# Designing a minibinder against an EAL domain-containing protein

The target is an EAL domain-containing protein.

Target sequence: MAEQNVITLMLDDLAQQQPIRTALSIGLNLTNDLSDLNIQFSHFNASVFLNLPFQQRYDLAVVRLNDLELQQFNPQQKTQLIVKLRDLWAKRIVVCAEVQDEKLMRALGFQQLFDYQLIEQQSVWLFNILDYKQVPDWLNAKYWANPENWNKYRW

Starting binder: QEEELEEEEEELMERLELSRDWFEDRLEEIEDDGDDEEEIEFIRDDLMNLLDNFYQEVMEFFRQRRRQRQ

The two are predicted to dock like this:
């Protein structure tokens, strides 16, 4: 499938940046398709995961919001799921989102990755909290959203 | 080993503190840009409480792992 090929390429790129030994997925099942990447994938149903006590920290979480169960979630439930992964269960998180969820992804501090194109109008979003706190306030994303600031730090 | 558990716990607690700082900065951003009362209340009441619950879950998780090591 073309979507799975894009996800495989993305995972390979992410693993070159930092090793990935363990990963979890919600909204898609990757446990059988990626065994040759030496990643131990666990798959969770979204409603089950939302109520699980913390059991393990994973190197990566992958979430597909175009999942039938996740389409039943209201925005609060989607936010709770994503924040639980972003801040507790995973060191890194990637979300495959549809157009209607792009505002939510921006509100939660995710950045869109344009290097990957998905089928069915989906976009790929990444969060890394260490990049946020490692950048001085004048370099953060809010500061650079103002074009006036682009010329102040060329030199 | 006990040092490895302490390091893992510290790293995760630091992550939660960074996330709390991130939400606090977001609240300050919204207050400066005008009154978006609904978003401020959601961040303050729902998301900050969620982070406090995560903190408790982490403490319980590592307490149980230390007991298993003894």
């Amino acid at each position: 499938m073309a979507e799975q090929n894009v996800i495989t390429l993305m995972l390979d790129d992410l693993a070159q940046q930092q090793p990935i030994r363990t990963a979890l997925s919600i909204g898609l099942n990757l446990t059988n398709d990626l065994s040759d990447l030496n990643i131990q994938f666990s798959h969770f149903n979204a409603s089950v995961f939302l109520n699980l006590p913390f059991q393990q920290r994973y190197d990566l979480a992958v979430v597909r919001l175009n999942d039938l169960e996740l389409q039943q979630f209201n925005p609060q439930q989607k936010t709770q799921l994503i924040v639980k992964l972003r801040d507790l269960w995973a060191k890194r998180i990637v979300v495959c989102a549809e157009v209607q969820d792009e505002k939510l992804m921006r509100a939660l501090g995710f950045q869109q990755l344009f290097d990957y194109q998905l089928i069915e109008q989906q976009s790929v979003w990444l969060f890394n909290i260490l990049d946020y706190k490692q950048v001085p306030d004048w370099l953060n994303a809010k500061y650079w959203a103002n074009p006036e600031n682009w010329n102040k730090y060329r030199w | 080993q006990e040092e490895e558990l302490e390091e893992e716990e510290e790293e995760l607690m630091e992550r939660l503190e960074l996330s709390r700082d991130w939400f606090e900065d977001r609240l300050e951003e919204i207050e400066d840009d005008g009154d978006d009362e609904e978003e401020i209340e959601f961040i303050r009441d729902d998301l900050m409480n969620l982070l406090d619950n995560f903190y408790q879950e982490v403490m319980e998780f590592f307490r149980q792992r230390r007991r298993q090591r003894q």

All structures and binding outcomes described here are predictions from a computer model, not measurements.

## The first helix and its partner

Trial 1, L12R/L18Q/E29H, is far inferior to the starting design by the score. Binder Leu12 originally rests against target Phe54, Arg57 and Leu88, and Leu18 against target Ile129 and Lys133, while position 29 has no lasting contact. The variant cannot be placed reliably, plausibly because two nonpolar contacts become polar and one brings positive charge near Arg57.

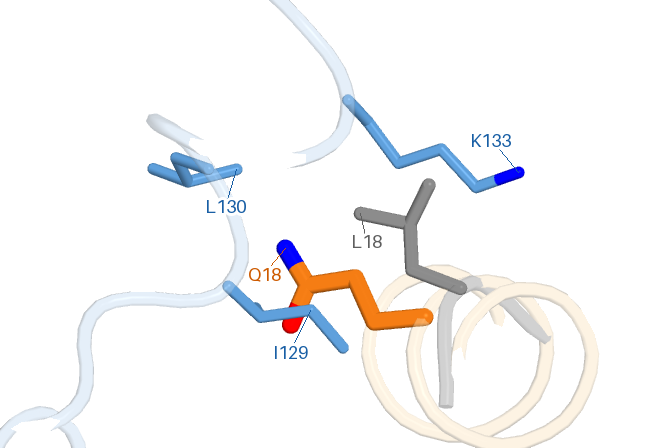
L18Q, overlaid on the earlier pose near target Ile129 and Lys133, with the old side chain gray, the new one orange and target residues blue. Only one of the repeated predictions is pictured each time, with dashes for its possible hydrogen bonds; only those that persist from model to model count as bonds in the text.

Trial 2 combines L12P/L16V/F23M/F54Y and is also far inferior. All four original side chains lie against the target's Val83–Leu88 stretch, and no dependable pose emerges without them. Proline may disrupt the first helix, though its effect is not isolated.

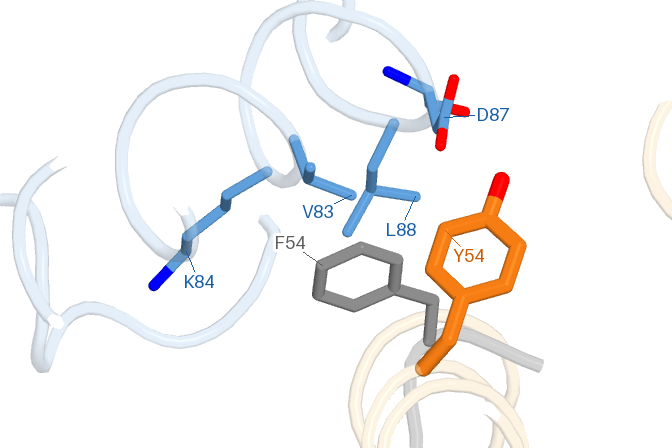
F54Y, overlaid on the earlier pose beside target Val83, Lys84 and Leu88.

By the score, trial 3, E4A/R15D/W22E, is inferior. Binder Asp15 replaces a like-charge encounter with target Arg57 by salt bridges to Arg57 and Lys133. However, Glu22 keeps only target Tyr132 from the tryptophan's broad footprint, which included Arg86, Leu108 and Gly109. Position 4 stays off the interface. The binder shifts and loses hydrogen bonds to Arg86 and Tyr132, so the losses may outweigh the new charge pairs here.

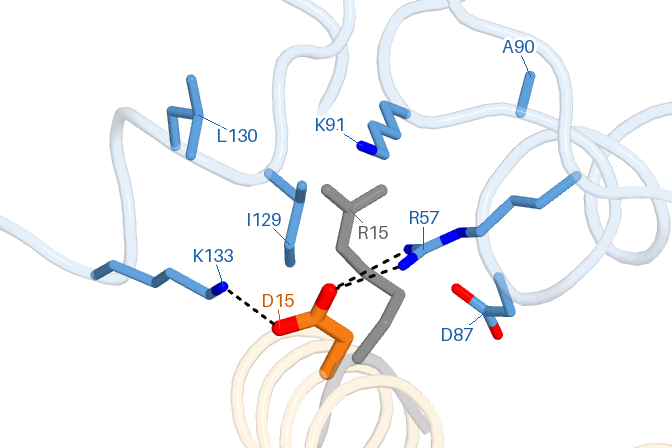
R15D among target Arg57, Lys91, Ile129 and Lys133.

Trial 4, E11R/L16E/R26Q/F61Y, scores as far inferior, and its pose is uncertain. Charge offers an explanation: binder Glu11 had paired with target Arg57 and is now positive, while Leu16 had leaned on target Asp87 and is now negative. The other swaps alter binder Phe61's contact with target Phe54 and Gln55, and Arg26's marginal one with target Ala107.

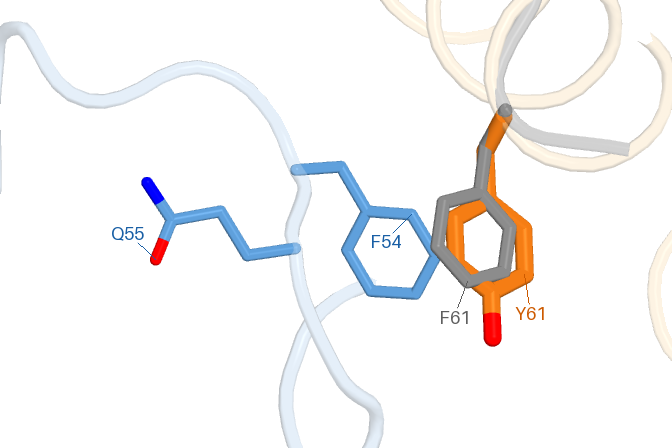
F61Y, overlaid on the earlier pose next to target Phe54 and Gln55.

D25N/R26E/L51A, in trial 5, is far inferior as well. Binder Asp25's hydrogen bond to target Tyr132 gives way to glancing contacts from Asn25 and Glu26. The short Ala51 no longer reaches target Asp87, and binder Ser19 stops packing there as the pose moves. Weaker coverage of Asp87 may contribute.

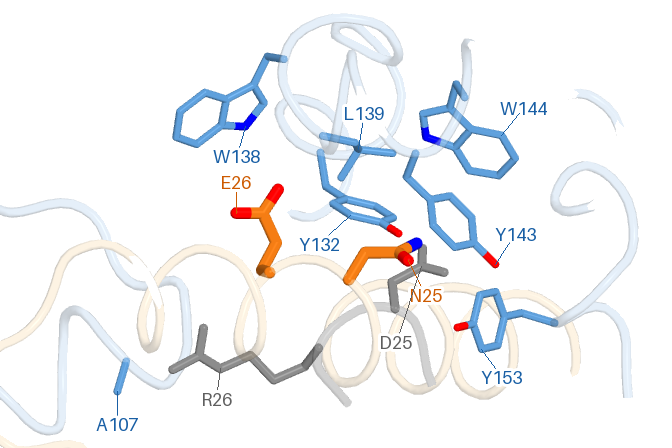
D25N/R26E near target Ala107 and Tyr132.

Trial 6, L16D/F42Y/F54Y, proves far inferior by the score. Binder Tyr54 retains its packing and adds a hydrogen bond to the backbone of target Gln80, while Tyr42 moves from target Gln76 and Thr79 to Pro75. Binder Asp16 loses contact with target Asp87, consistent with two carboxylates repelling each other. The extra hydrogen bond does not rescue the combination.

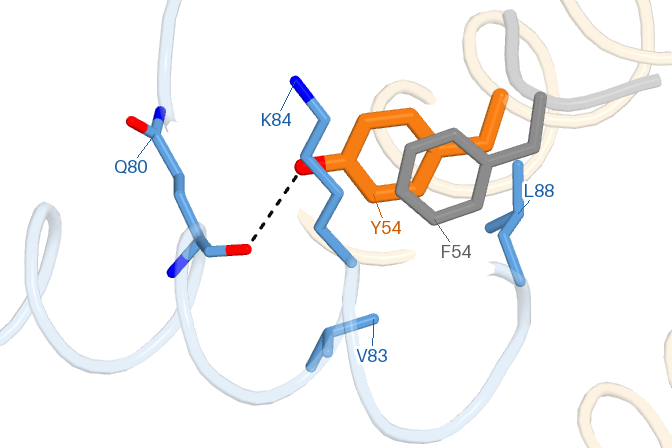
F54Y with target Gln80, Val83, Lys84 and Leu88.

Trial 7, R26E/D35E/F42A/D46T, is inferior. Binder Glu35, in the loop between the helices, gains salt bridges to target Lys103 and Arg106. Thr46 reaches target Thr79, but Ala42 gives up the phenylalanine's contacts and Glu26 makes none. In the shifted pose, binder residues 18, 19 and 23 each lose packing, which may cost more than the loop gains.

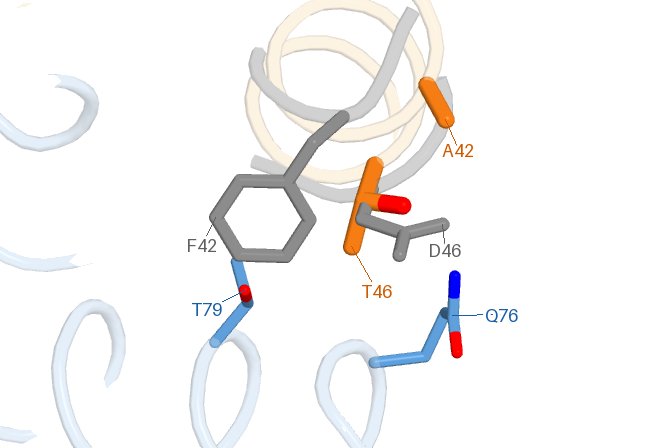
F42A/D46T near target Gln76 and Thr79, with the old binder overlaid on the new pose.

## Around target Arg86 and Asp87

In trial 8, R15N/L16K/S19K is far inferior by the score. Binder Ser19 had hydrogen-bonded to target Arg86 and Asp87, with Leu16 also against Asp87 and Arg15 against target Ile129. The variant has no trustworthy placement. Two long, charged lysines may fit poorly beside Arg86, despite the acid nearby.

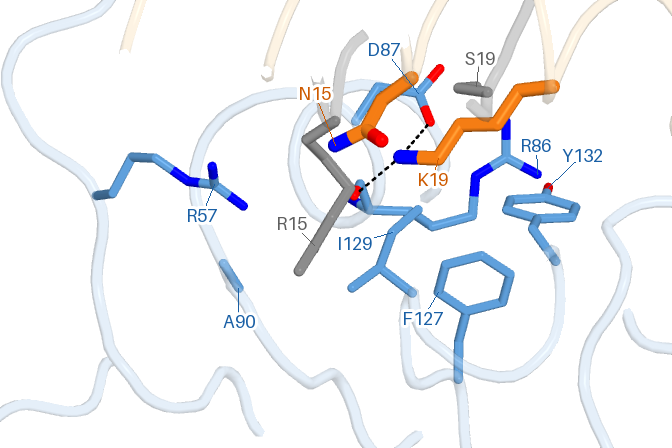
S19K/R15N near target Arg57, Arg86, Asp87 and Ile129.

Trial 9, R15L/S19P/F42R/L51V, is likewise far inferior and yields no settled pose. Proline removes binder Ser19's hydrogen bonds and probably strains the helix. The other swaps replace side chains that touched target Ile129, Thr79 and Asp87, so the cause remains open.

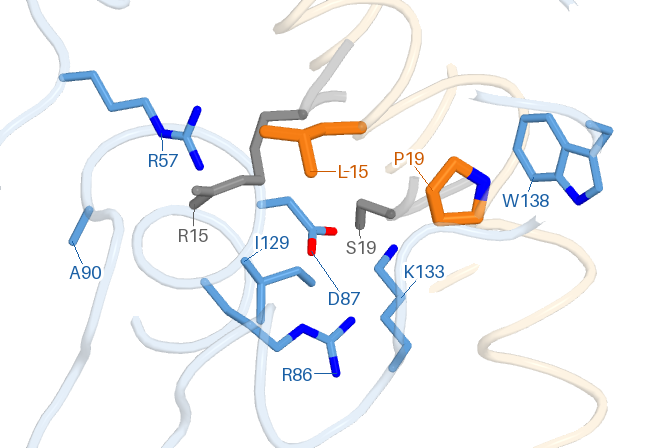
R15L/S19P near target Arg86, Asp87 and Ile129.

The score rates trial 10, E11K/S19E/R26E/D33G, far inferior. Binder Lys11 reverses the charge that paired with target Arg57, and Glu19 puts an acid where serine bonded to target Asp87. Glycine at 33, a position without steady contacts, may also loosen the helix. With the pose unresolved, these remain inferences.

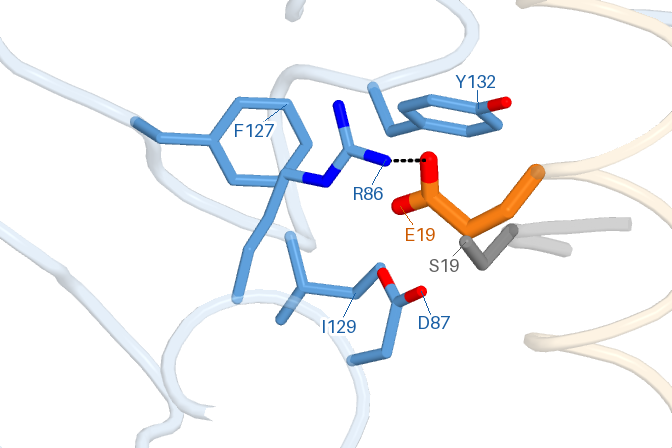
S19E among target Arg86, Asp87, Phe127 and Tyr132.

Trial 11, S19I/R26Q/F54S, is superior by the score, and all three swaps carry forward in the new incumbent. Binder Ile19 trades serine's hydrogen bonds for packing against target Arg86, Asp87 and Phe127. Binder Ser54 gives up the ring's contacts with target Val83 and Lys84 but hydrogen-bonds to Asp87, while Gln26 makes no steady contact. The binder repositions, bringing its Leu47 onto target Leu108. The swaps may cooperate, with one helix covering nonpolar surface while the other takes over bonding to Asp87.

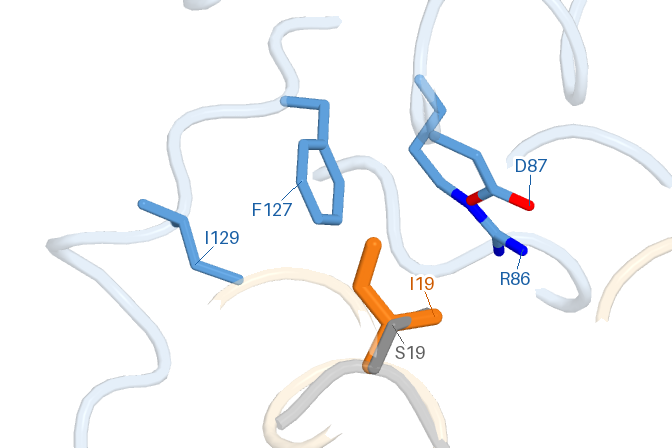
S19I against target Arg86, Asp87, Phe127 and Ile129, with the old binder overlaid on the new pose.

Against this incumbent, trial 12, L16A/D25S/I40V, is far inferior. It shortens binder Leu16, which lay on target Asp87, and Ile40, which lay on target Ala107; Asp25 had no stable partner. No reliable pose results, suggesting that the lost nonpolar bulk helped seat the binder.

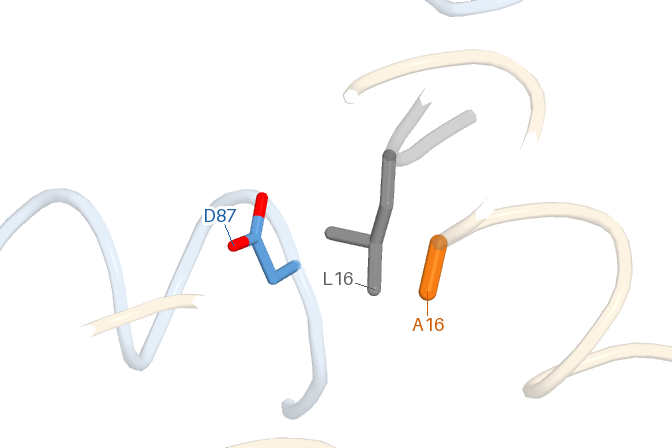
L16A beside target Asp87.

## The Lys103–Gly109 patch and the Ile129–Lys133 edge

Trial 13, E6D/E38A/E39S, is inferior by the score. Only position 39 had a steady contact, with target Lys103, and serine merely grazes that residue and Ala107. The pose shifts, and distant contacts with target Leu88 and Gln55 disappear. Removing two acids near a basic patch may be responsible.

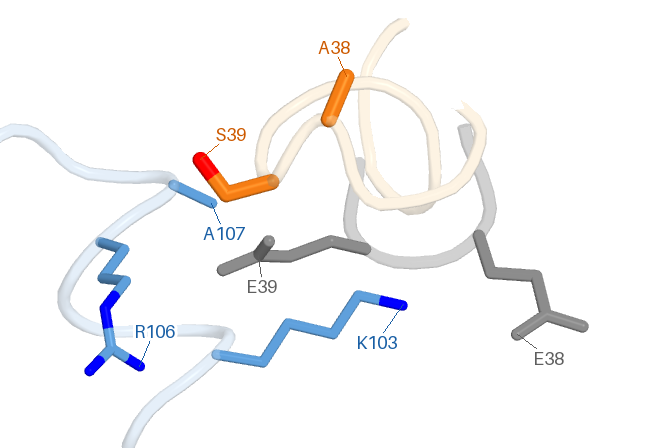
E39S/E38A near target Lys103, Arg106 and Ala107.

Trial 14, E10V/W22F/E38A, also comes out inferior. Binder Phe22 keeps target Gly109 and Tyr132 but loses the tryptophan's reach to Ala107 and Leu108. Binder Glu57 also loses a hydrogen bond to the backbone of target Phe54. Positions 10 and 38 stay off the interface, so uncompensated loss of coverage is one possible explanation.

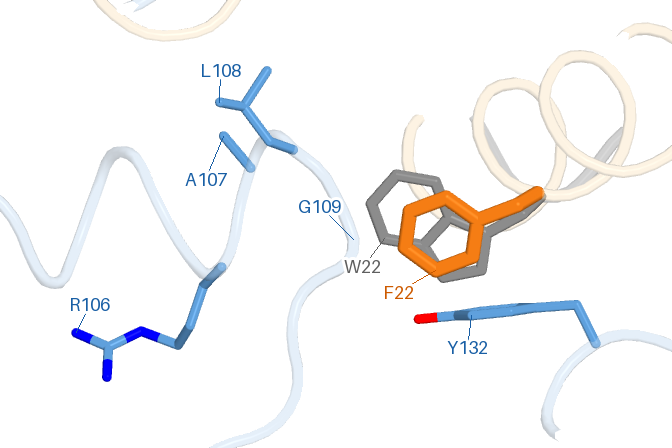
W22F beside target Ala107, Leu108, Gly109 and Tyr132.

Trial 15, R15D/W22E/F23M/D33E, is superior by the score and becomes the incumbent. Binder Asp15 forms salt bridges with target Arg57 and Lys133, and Glu22 keeps only Tyr132. Met23 picks up target Leu108, which the tryptophan vacates, and the longer Glu33 reaches target Arg106. In the adjusted pose, binder Glu11 also pairs with Lys133.

R15D/W22E also appears in the inferior trial 3, so its value seems to depend on context. Here it has Ile19 and Ser54 in place, plus a methionine that replaces some of the lost packing.

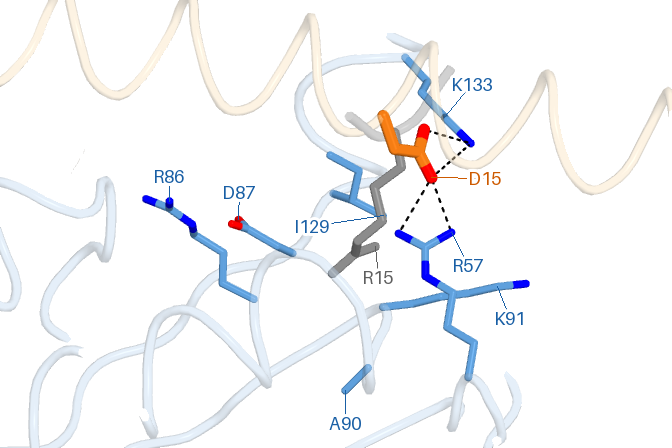
R15D with target Arg57, Ile129 and Lys133.

## Both helices along the target face

By the score, trial 16, E11N/L50D/S54P/E57K, is far inferior. Binder Asn11 loses the salt bridge to target Lys133, and Asp50 abandons leucine's packing on target Thr79, Gln80 and Val83. Pro54 cannot supply serine's hydrogen bond to Asp87 and may bend the second helix. Binder Lys57 keeps target Leu88 but loses target Phe54. The pose shifts and sheds contacts with Arg106 too, leaving no single loss to blame.

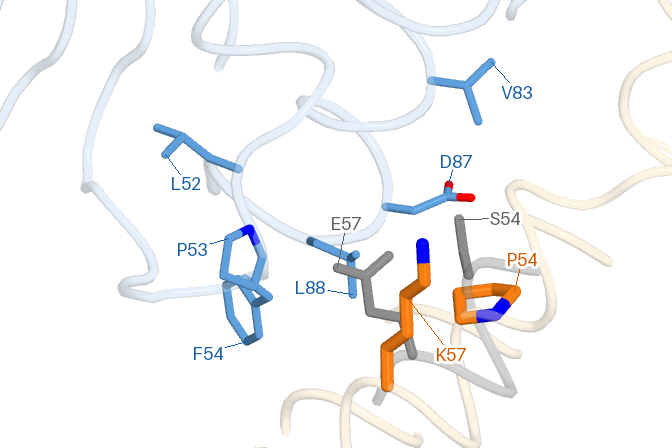
E57K/S54P near target Phe54, Val83, Asp87 and Leu88.

Trial 17, D15N/D25R/I43M, scores as superior, and its swaps join the incumbent. Binder Asn15 exchanges its salt bridges for a hydrogen bond to target Lys133 and stays against Ile129. Arg25 has no steady partner, and Met43 only brushes target Lys103 and Ala107. These direct contacts do not explain the gain. It may come from packing elsewhere, as binder Ile19 regains target Asp87, Met23 adds Arg86 and Leu47 adds Ala107.

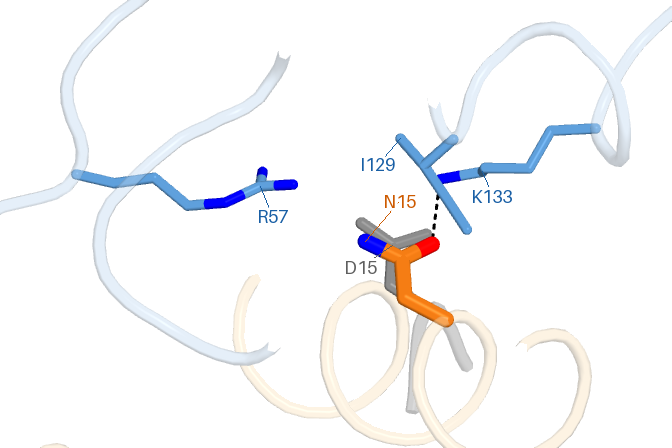
D15N near target Arg57, Ile129 and Lys133.

Trial 18, E24D/R25E/E57P, is about level by the score, so the incumbent stays. Binder positions 24 and 25 make no lasting target contact before or after, and Pro57 rests on target Leu88 as the glutamate did. Preserving that contact may explain the tolerance, and it suggests that Arg25's positive charge is dispensable.

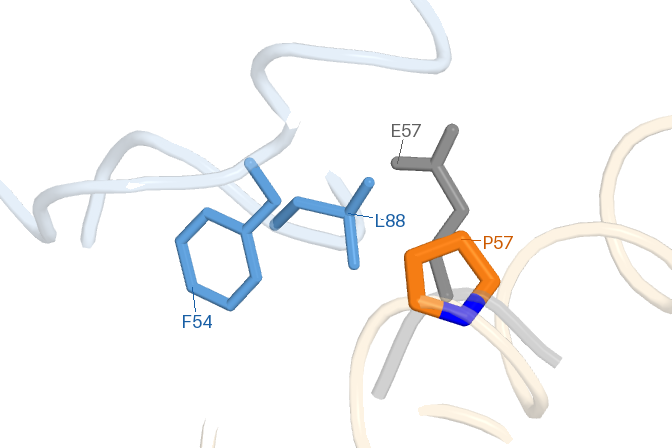
E57P beside target Phe54 and Leu88.

Trial 19, I19D/E24D/I30A/L51N, is far inferior by the score. Binder Asp19 gains salt bridges to target Arg86 and Lys133 and a hydrogen bond to Tyr132, but it leaves Phe127 and Ile129 and sits close to the like-charged Asp87. Ala30 loses isoleucine's packing on target Lys103, Arg106 and Ala107, and binder Met23 loses its contacts too. Asn51 adds a hydrogen bond to Asp87, while position 24 remains uninvolved. The new polar contacts apparently cannot replace the nonpolar ones.

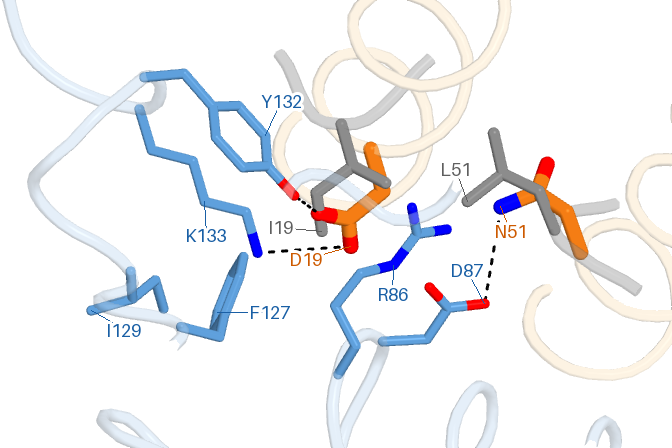
I19D/L51N among target Arg86, Asp87, Phe127, Tyr132 and Lys133.

## What the target wants from a binder

The best design overall comes from trial 17. It is far superior to the start by the score, and its interface is predicted with confidence. It carries R15N/S19I/W22E/F23M/D25R/R26Q/D33E/I43M/F54S.

Final binder: QEEELEEEEEELMENLELIRDEMERQLEEIEDEGDDEEEIEFMRDDLMNLLDNSYQEVMEFFRQRRRQRQ

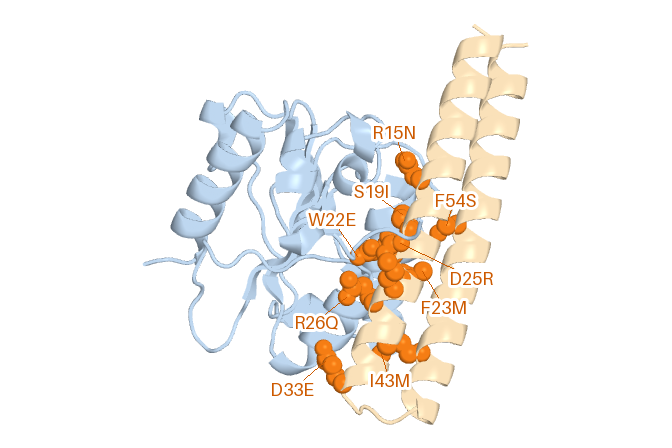
The final complex, with the target pale blue, the binder pale orange and side chains that differ from the start as orange spheres.

Every trial changes several residues, so preferences at single positions are inferred. The predictions favor a nonpolar center. Binder Ile19 covers target Arg86, Asp87, Phe127 and Ile129, with Leu16 beside it on Asp87. Met23, Ile30 and Leu47 cover the target's Lys103–Leu108 patch, Leu50 lies along Thr79, Gln80 and Val83, and Leu12 and Phe61 meet target Phe54.

Around this center, the predictions favor matched polar groups. A small hydrogen-bond donor at binder position 54 suits target Asp87, and a short polar side chain at 15 suits Lys133. Acids at binder positions 11, 33 and 35 pair with target Lys133, Arg106 and Lys103, respectively. Positions 24, 25 and 57 appear more permissive.

The predictions disfavor combinations that replace binder Leu12, Leu16 or Leu51, remove the acid at 11, put a charge or proline at 19, or strip nonpolar bulk from 30 or 50. Added salt bridges tend to accompany better predicted binding only when the central packing is preserved or replaced.